The target was a diguanylate cyclase from Azospirillum humicireducens.

Target sequence: MLRFSLLSANEIEFMEKMYEAAVLDPLTRIYNRRYFFGLLHQYIEKNMRAKQRLALIIIDIDHFKILNDTYGHQVGDFALRHVSSLICLTVRAGDKVCRFGGEEFTILLNEVDLPEATSIAERIRATVEDNPLLYEGAVIPMTVSIGVATLDHAFGSPDRLFALADARMYEAKNAGRNQVCNGPVALPR

Starting minibinder sequence: MKTPEEEFEELRKEAKRLLAEFNAVLDRMRKAGKEDPELLRELARLQEELDKVLAKLIEVILRSD

The predicted pose of the binder on its target:
């Protein structure tokens, strides 16, 4: 015999808060690192089997420590929300957006190749550059450095995909910041 | 009744319109010089509206999963 009961408003609210704590970054309200890494594993396994493309974008806010040191940690928090919002404005509804670190964001793009992922990354970079942070009357310019990588069906793994995108993001920083890198970089063996 | 994709695209269009208006006011303030309280108030109003739209956009993205 099956029994059904209605959830109370308090029970619904509790379930929503538990989901949010498990899945979302509390400051930006996009996916947290733990949940995103689980998605990355799932998509790599699926797309390796189906021989489907997968792209990863890693984004780091340029000079974020200087921003915090100059304007205070409250401005740093506003900068994180500002950048995450601009990323979400630029991606499609099904793209997976995450705050992966203190000033790092990641995007998982299902069935997307390197040229398309690079185009998306460049739109993000330009959108951040073109839309400064407004905080208490001050107009604060911001830029990001971005690395882009795609799944290698011969040797794909979460660690390899991430390491390549991360190395490319660091190359963007070393090359003068405020740019996208999708090309050859040296990886640790 | 709207699909999540239709709702997302409507919110995206609204956010882009608000961003363009914000940047237009910002350019006017830069050309007019500093200390224009009317333009500063308009920038703040546009930012508030943009924050509301972007919050809804993030909610739609999460619902689409």
């Amino acid at each position: 015999m099956l029994r059904f009961s209605l959830l109370s408003a308090n029970e619904i609210e509790f379930m929503e808060k538990m989901y949010e704590a498990a899945v979302l970054d509390p400051l930006t309200r996009i996916y947290n690192r733990r949940y995103f890494f689980g998605l990355l594993h799932q998509y790599i396994e699926k797309n390796m089997r189906a021989k489907q493309r997968l792209a990863l974008i890693i984004i780091d806010i340029d000079h974020f420590k200087i921003l915090n040191d100059t304007y205070g940690h409250q401005v740093g928090d506003f900068a994180l929300r500002h950048v995450s919002s601009l990323i979400c404005l630029t991606v499609r509804a099904g793209d997976k957006v995450c705050r992966f670190g203190g000033e790092e964001f990641t995007i998982l793009l299902n069935e997307v190749d390197l040229p398309e992922a690079t185009s998306i990354a460049e739109r993000i970079r330009a959108t951040v550059e073109d839309n400064p942070l407004l905080y208490e009357g001050a107009v604060i310019p911001m830029t990001v450095s971005i690395g882009v990588a795609t799944l290698d069906h011969a040797f794909g793994s979460p660690d390899r995909l991430f390491a390549l995108a991360d190395a490319r993001m660091y190359e963007a920083k070393n090359a003068g910041r405020n740019q996208v890198c999708n090309g050859p970089v040296a990886l640790p063996r | 009744m709207k699909t999540p994709e239709e709702e997302f695209e409507e919110l995206r269009k609204e956010a882009k319109r608000l961003l363009a208006e914000f940047n237009a006011v910002l350019d006017r303030m830069r050309k007019a010089g500093k200390e224009d309280p009317e333009l500063l108030r308009e920038l703040a109003r546009l930012q508030e509206e943009l924050d509301k739209v972007l919050a809804k956009l993030i909610e739609v993205i999460l619902r689409s999963d």

All structures and outcomes described here were predicted by a model, and none was measured experimentally.

## Mutant 1

The predicted effect of p.Asn23Met was negative. In the binder's first helix, Asn23 had hydrogen-bonded to target Asn131. Methionine lacks the amide that made this bond, which may explain why the mutant could not be placed reliably. The starting design remained the incumbent, the design to beat.

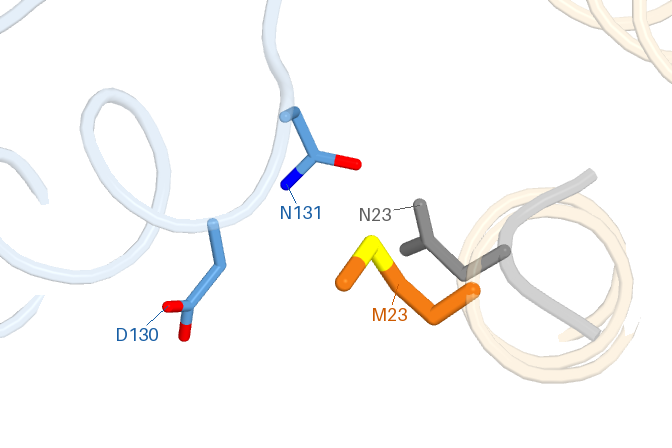
p.Asn23Met near target Asp130 and Asn131, with the old side chain gray, the new one orange and target residues blue. These views use one predicted model apiece and draw its polar contacts as dashes; a bond that most other predictions lack is treated as absent in the text.

## Mutant 2

Together, p.Phe8Tyr + p.Leu19Glu + p.Arg30Ile had a negative predicted effect. In the first helix, Phe8 had rested against target Arg92 and Ala93, and Leu19 against target Asn131, while binder Arg30 had no stable partner. The mutant's placement was uncertain, and no single replacement could be blamed.

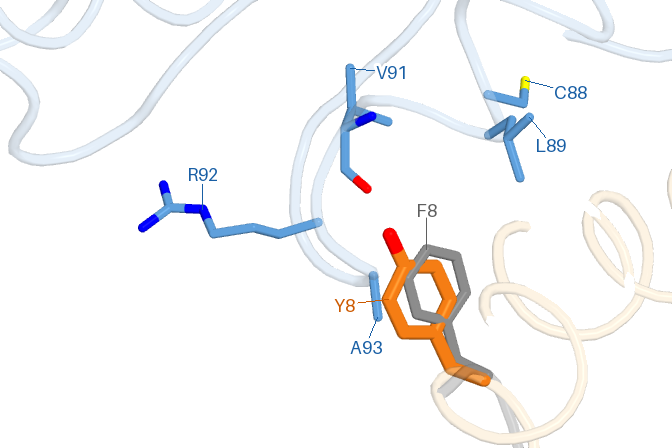
p.Phe8Tyr, overlaid on the earlier design's pose, near target Arg92 and Ala93.

## Mutant 3

For p.Lys52Ala + p.Ile61Met + p.Asp65Asn, the predicted effect was strongly positive, and this mutant became the incumbent. In the second helix, binder position 52 made no lasting contact before or after. Ile61 had touched target Cys88, and the longer, flexible methionine also reached target Ala93 and Val97. At the binder's tip, neutral Asn65 exchanged a salt bridge with target Lys96 for a hydrogen bond and kept the bond to target Tyr31. Broader nonpolar contact plausibly helped, but none of the replacements was tested alone.

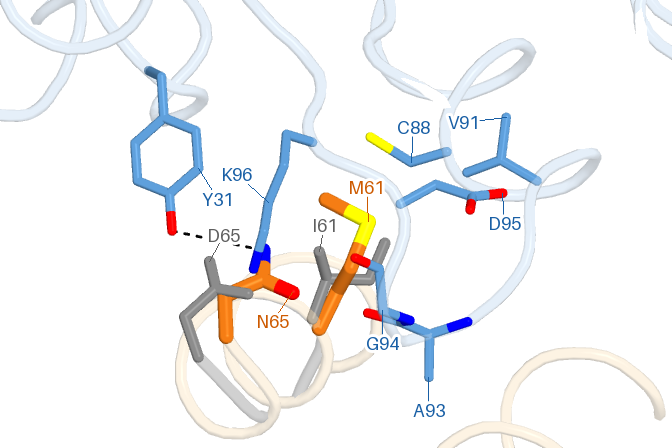
p.Ile61Met + p.Asp65Asn beside target Tyr31, Cys88, Ala93 and Lys96.

## Mutant 4

With p.Asn23His, the predicted effect was negative. Histidine preserved the hydrogen bond to target Asn131 and added one to the backbone of target Asp130, but binder Leu26 lost contact with target Val139. The bulkier ring may have disturbed nearby packing.

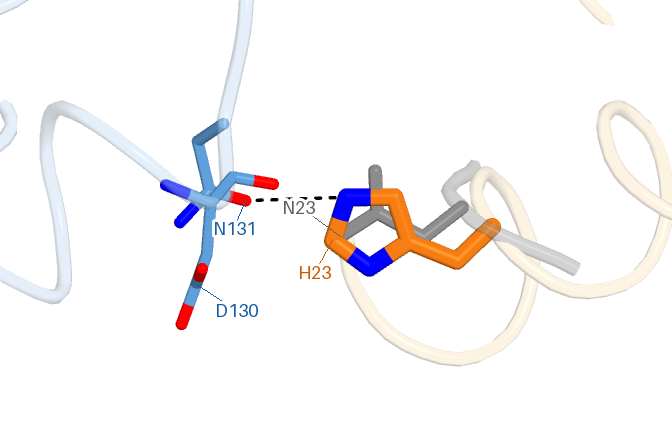
p.Asn23His beside target Asp130 and Asn131.

## Mutant 5

The replacement p.Phe8Arg had a strongly negative predicted effect. Like phenylalanine, arginine lay against target Arg92 and Ala93, and it also bonded to the backbone of target Val91. However, binder Leu57 lost target Cys88, and binder Met61 lost target Ala93. A positive charge beside the target's arginine was probably a poor substitute for an aromatic ring.

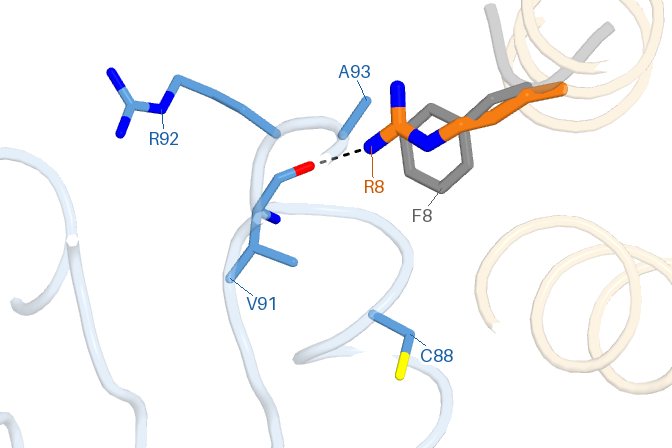
p.Phe8Arg near target Val91, Arg92 and Ala93.

## Mutant 6

The predicted effect was strongly negative for p.Ala15Met. In the first helix, Ala15 had only grazed target Leu89. With methionine there, no dependable binding arrangement emerged, suggesting too little room for a long side chain.

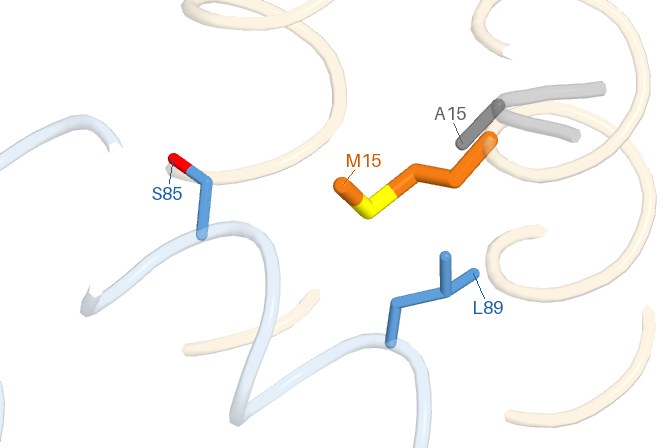
p.Ala15Met near target Ser85 and Leu89.

## Mutant 7

For p.Leu62Ile, the predicted effect was positive, and the replacement was carried forward. Near the end of the second helix, isoleucine met the same target residues as leucine, Leu24 and Tyr31. Binder Ile58 gained contact with target Arg29, and binder Asn65 bonded to the backbone of target Ala93, although binder Leu57 lost target Leu89. Branching closer to the backbone may have seated this end of the helix better.

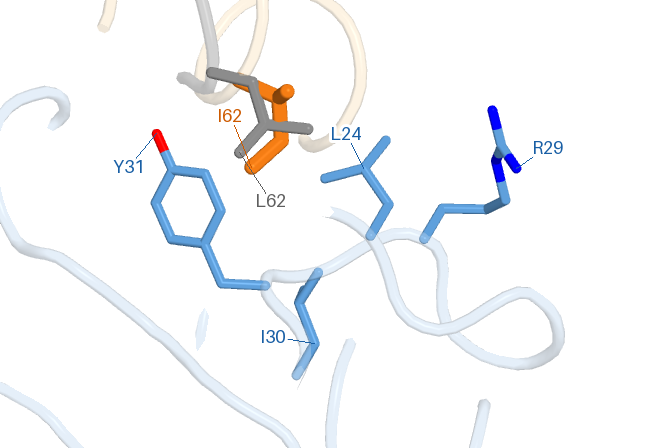
p.Leu62Ile beside target Leu24 and Tyr31.

## Mutant 8

The predicted effect of p.Lys16Arg was neutral, so the incumbent stayed. Lys16, in the first helix, had brushed target Leu89. Arginine kept the charge and lay more fully against that leucine, which binder Leu57 also regained, but the extra contact brought no evident benefit.

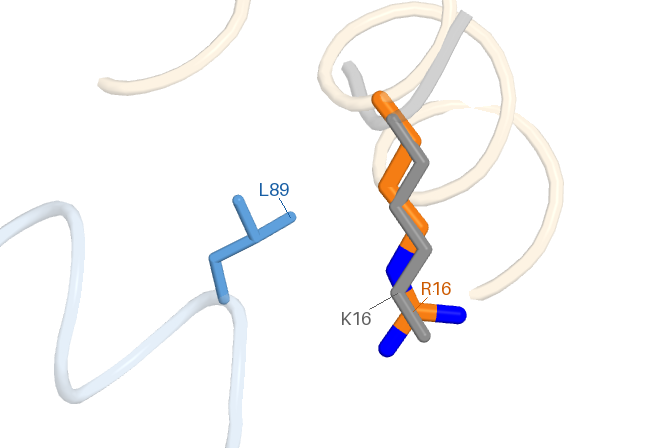
p.Lys16Arg beside target Leu89.

## Mutant 9

Combining p.Phe8Met + p.Glu21Gln + p.Leu26Tyr gave a strongly negative predicted effect. Binder Met8 retained target Ala93 but lost Arg92, and binder Tyr26 retained target Val139 but lost Pro132. Position 21 had no steady partner either way. Binder Met61 and Asn65 also let go of target Ala93. Packing thinned at both ends of the interface, though each replacement's share was unresolved.

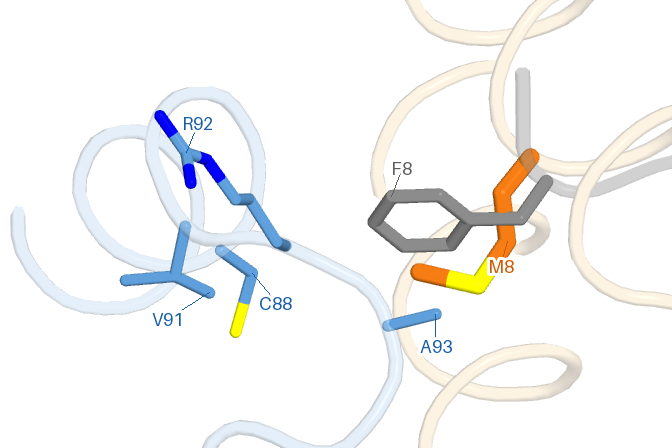
p.Phe8Met near target Arg92 and Ala93.

## Mutant 10

The predicted effect of p.Arg12Lys + p.Leu26Tyr + p.Leu54Phe was negative. In the first helix, Arg12 had hydrogen-bonded to the backbone at target Leu89 and Val91. Lysine, lacking arginine's broad fan of donors, kept only the Val91 bond. Binder Tyr26 again missed target Pro132, while Phe54, in the second helix, covered target Ser85 and Leu89 as leucine had. Either loss could have contributed.

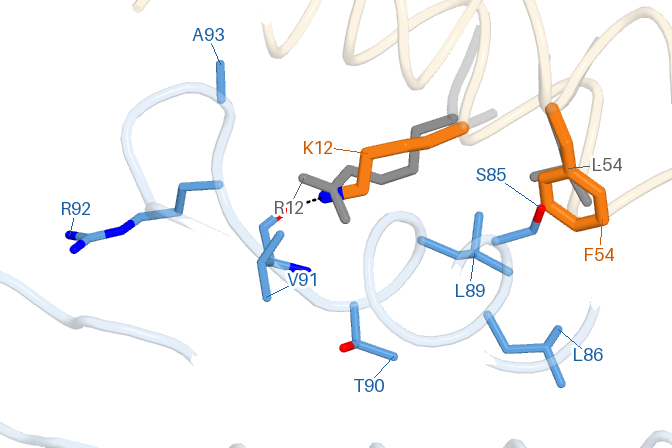
p.Arg12Lys + p.Leu54Phe near target Ser85, Leu89 and Val91.

## Mutant 11

Alone, p.Leu26Tyr had a strongly negative predicted effect. Binder Leu26 had contacted target Pro132 and Val139, whereas tyrosine reached only Val139, suggesting that its large ring fitted this nonpolar patch poorly. This could account for the setback in mutant 9. The contacts did not explain why mutant 10 suffered less.

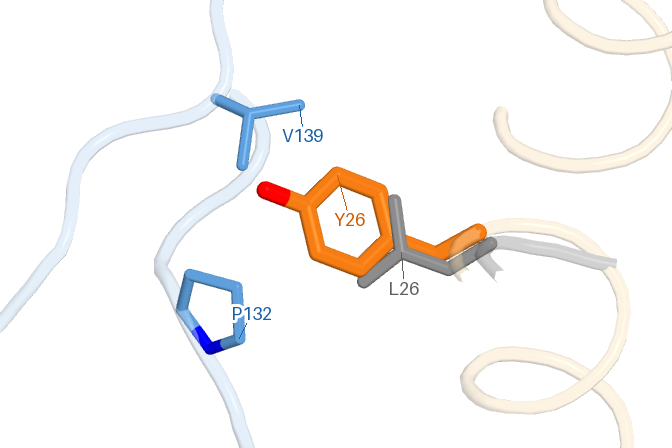
p.Leu26Tyr beside target Pro132 and Val139.

## Mutant 12

The replacement p.Pro4Asp was neutral in its predicted effect and was not kept. Neither side chain engaged the target from this position near the start of the binder's first helix.

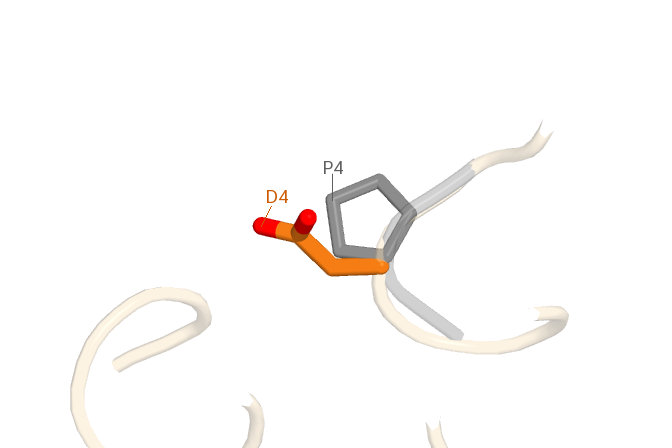
p.Pro4Asp, with no target residue close enough to be drawn.

## Mutant 13

For p.Leu54Arg, the predicted effect was strongly negative. Binder Leu54 had sat against target Ser85 and Leu89. Arginine kept Ser85 and hydrogen-bonded to target His82, but left Leu89. Placing a long, charged group beside that nonpolar surface probably cost more than the new bond returned.

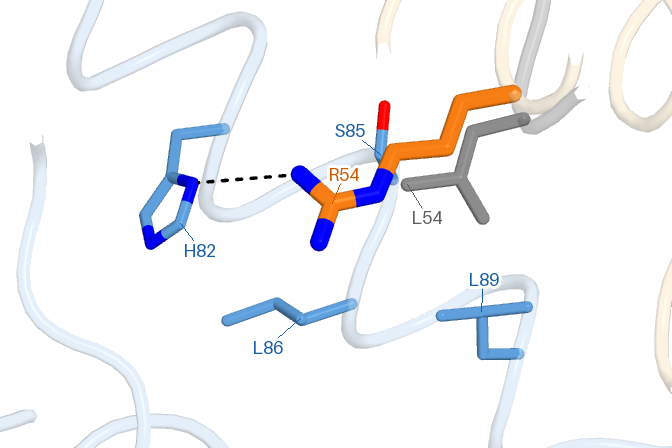
p.Leu54Arg near target His82, Ser85 and Leu89.

## Mutant 14

The predicted effect of p.Leu54Ala was neutral, leaving the incumbent in place. Alanine also kept target Ser85 and lost Leu89, while binder Ala15, Leu19 and Ile58 picked up target Leu89, Leu86 and Ile30, respectively. Because losing the Leu89 contact was tolerable here, arginine's penalty more likely came from its charge or length.

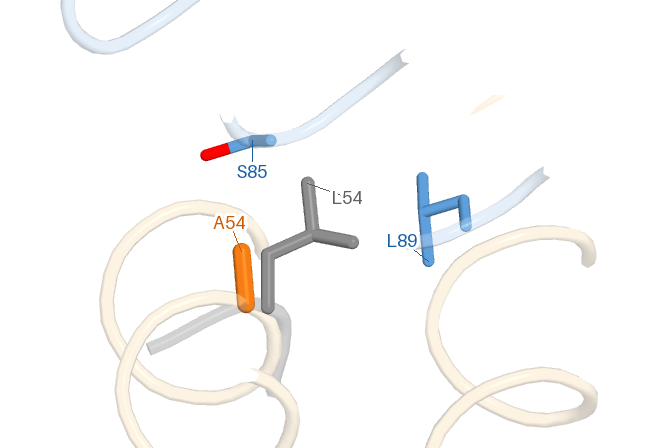
p.Leu54Ala near target Ser85 and Leu89.

## Mutant 15

A negative predicted effect followed p.Arg12Gln. Glutamine kept arginine's bonds to the backbone of target Leu89 and Val91 and added one at Cys88, but binder Met61 lost target Ala93. Arginine's charge may have suited the carbonyls at the end of this target helix, or its length may have held the chains at a better spacing.

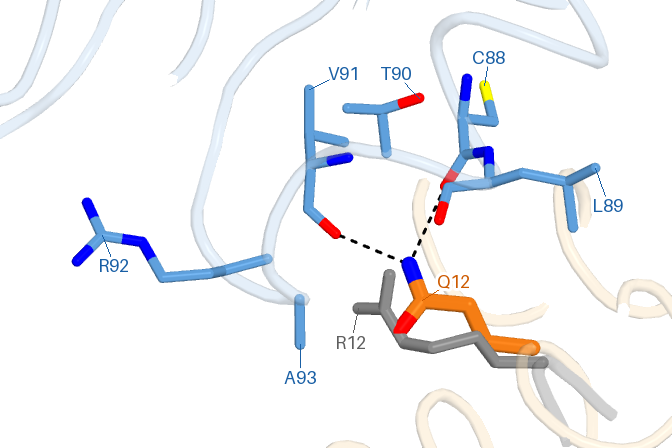
p.Arg12Gln near target Cys88, Leu89 and Val91.

## Mutant 16

With p.Leu50Ala, the predicted effect was positive, and the mutant became the incumbent. Position 50, in the second helix, had no persistent target contact before or after. Elsewhere, binder Gln47 and Asn23 gained hydrogen bonds to the backbone of target Leu134 and Asp130, respectively. Binder Lys16 settled against target Leu89, while binder Leu19 left target Asn131. Removing bulk may have let the binder's helices adjust against the target.

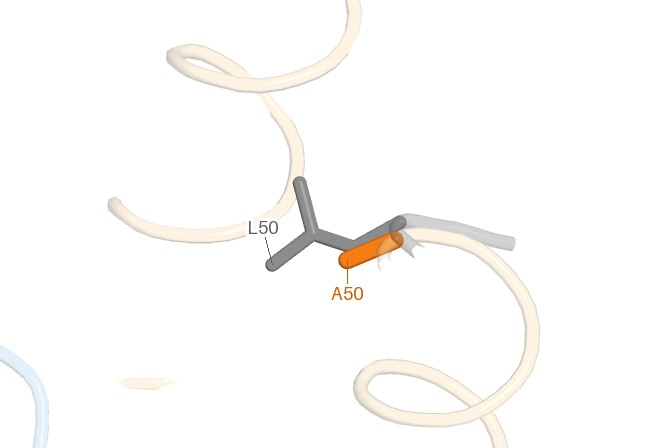
p.Leu50Ala, with no target residue near enough to be shown.

## Mutant 17

The predicted effect of p.Phe22Trp + p.Leu26Trp + p.Leu54His was strongly negative. Binder Phe22 had contacted target Leu134, binder Leu26 target Val139, and binder Leu54 target Ser85 and Leu89. The mutant had no trustworthy placement. Crowding by the tryptophans would fit the earlier result with Tyr26, but the replacements were not separated.

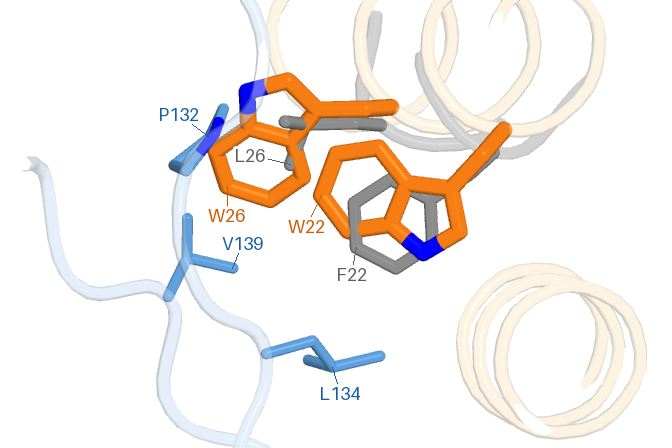
p.Phe22Trp + p.Leu26Trp near target Pro132, Leu134 and Val139.

## The resulting design

Mutant 16 was the best overall, carrying p.Leu50Ala + p.Lys52Ala + p.Ile61Met + p.Leu62Ile + p.Asp65Asn. Its predicted effect relative to the start was strongly positive, and its interface was modelled with confidence.

Final sequence: MKTPEEEFEELRKEAKRLLAEFNAVLDRMRKAGKEDPELLRELARLQEEADAVLAKLIEVMIRSN

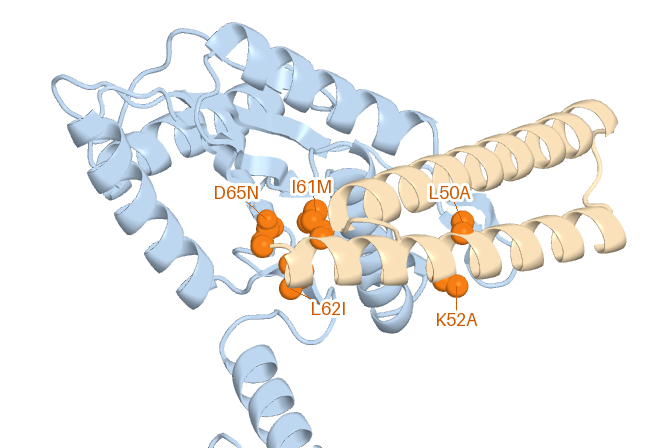
The final complex, with the target pale blue, the binder pale orange and side chains that differ from the start as orange spheres.

## What the target wanted

The predictions favored nonpolar cover for the target helix bearing Ser85, Cys88 and Leu89, supplied by binder Leu54, Leu57, Ile58 and Met61. Position 54 tolerated alanine but not arginine, and nearby position 15 did better with alanine than methionine. At the target's Val91 to Ala93 loop, they favored binder Arg12 for backbone hydrogen bonds and aromatic Phe8 for packing. Binder Ile62 suited target Leu24 and Tyr31. Asn65 met target Lys96, although its benefit, like that of Met61, was seen only in combination.

Along the target stretch from Asp130 to Val139, the predictions favored a compact amide at binder position 23 and leucine at 26, supported by Phe22 and Gln47 against target Leu134, with a small residue at 50. They disfavored a large ring at 26, methionine or histidine at 23, glutamine at 12 and arginine at 8. Extra hydrogen bonds were a poor guide, since several mutants gained one, gave up nonpolar contact and fared worse.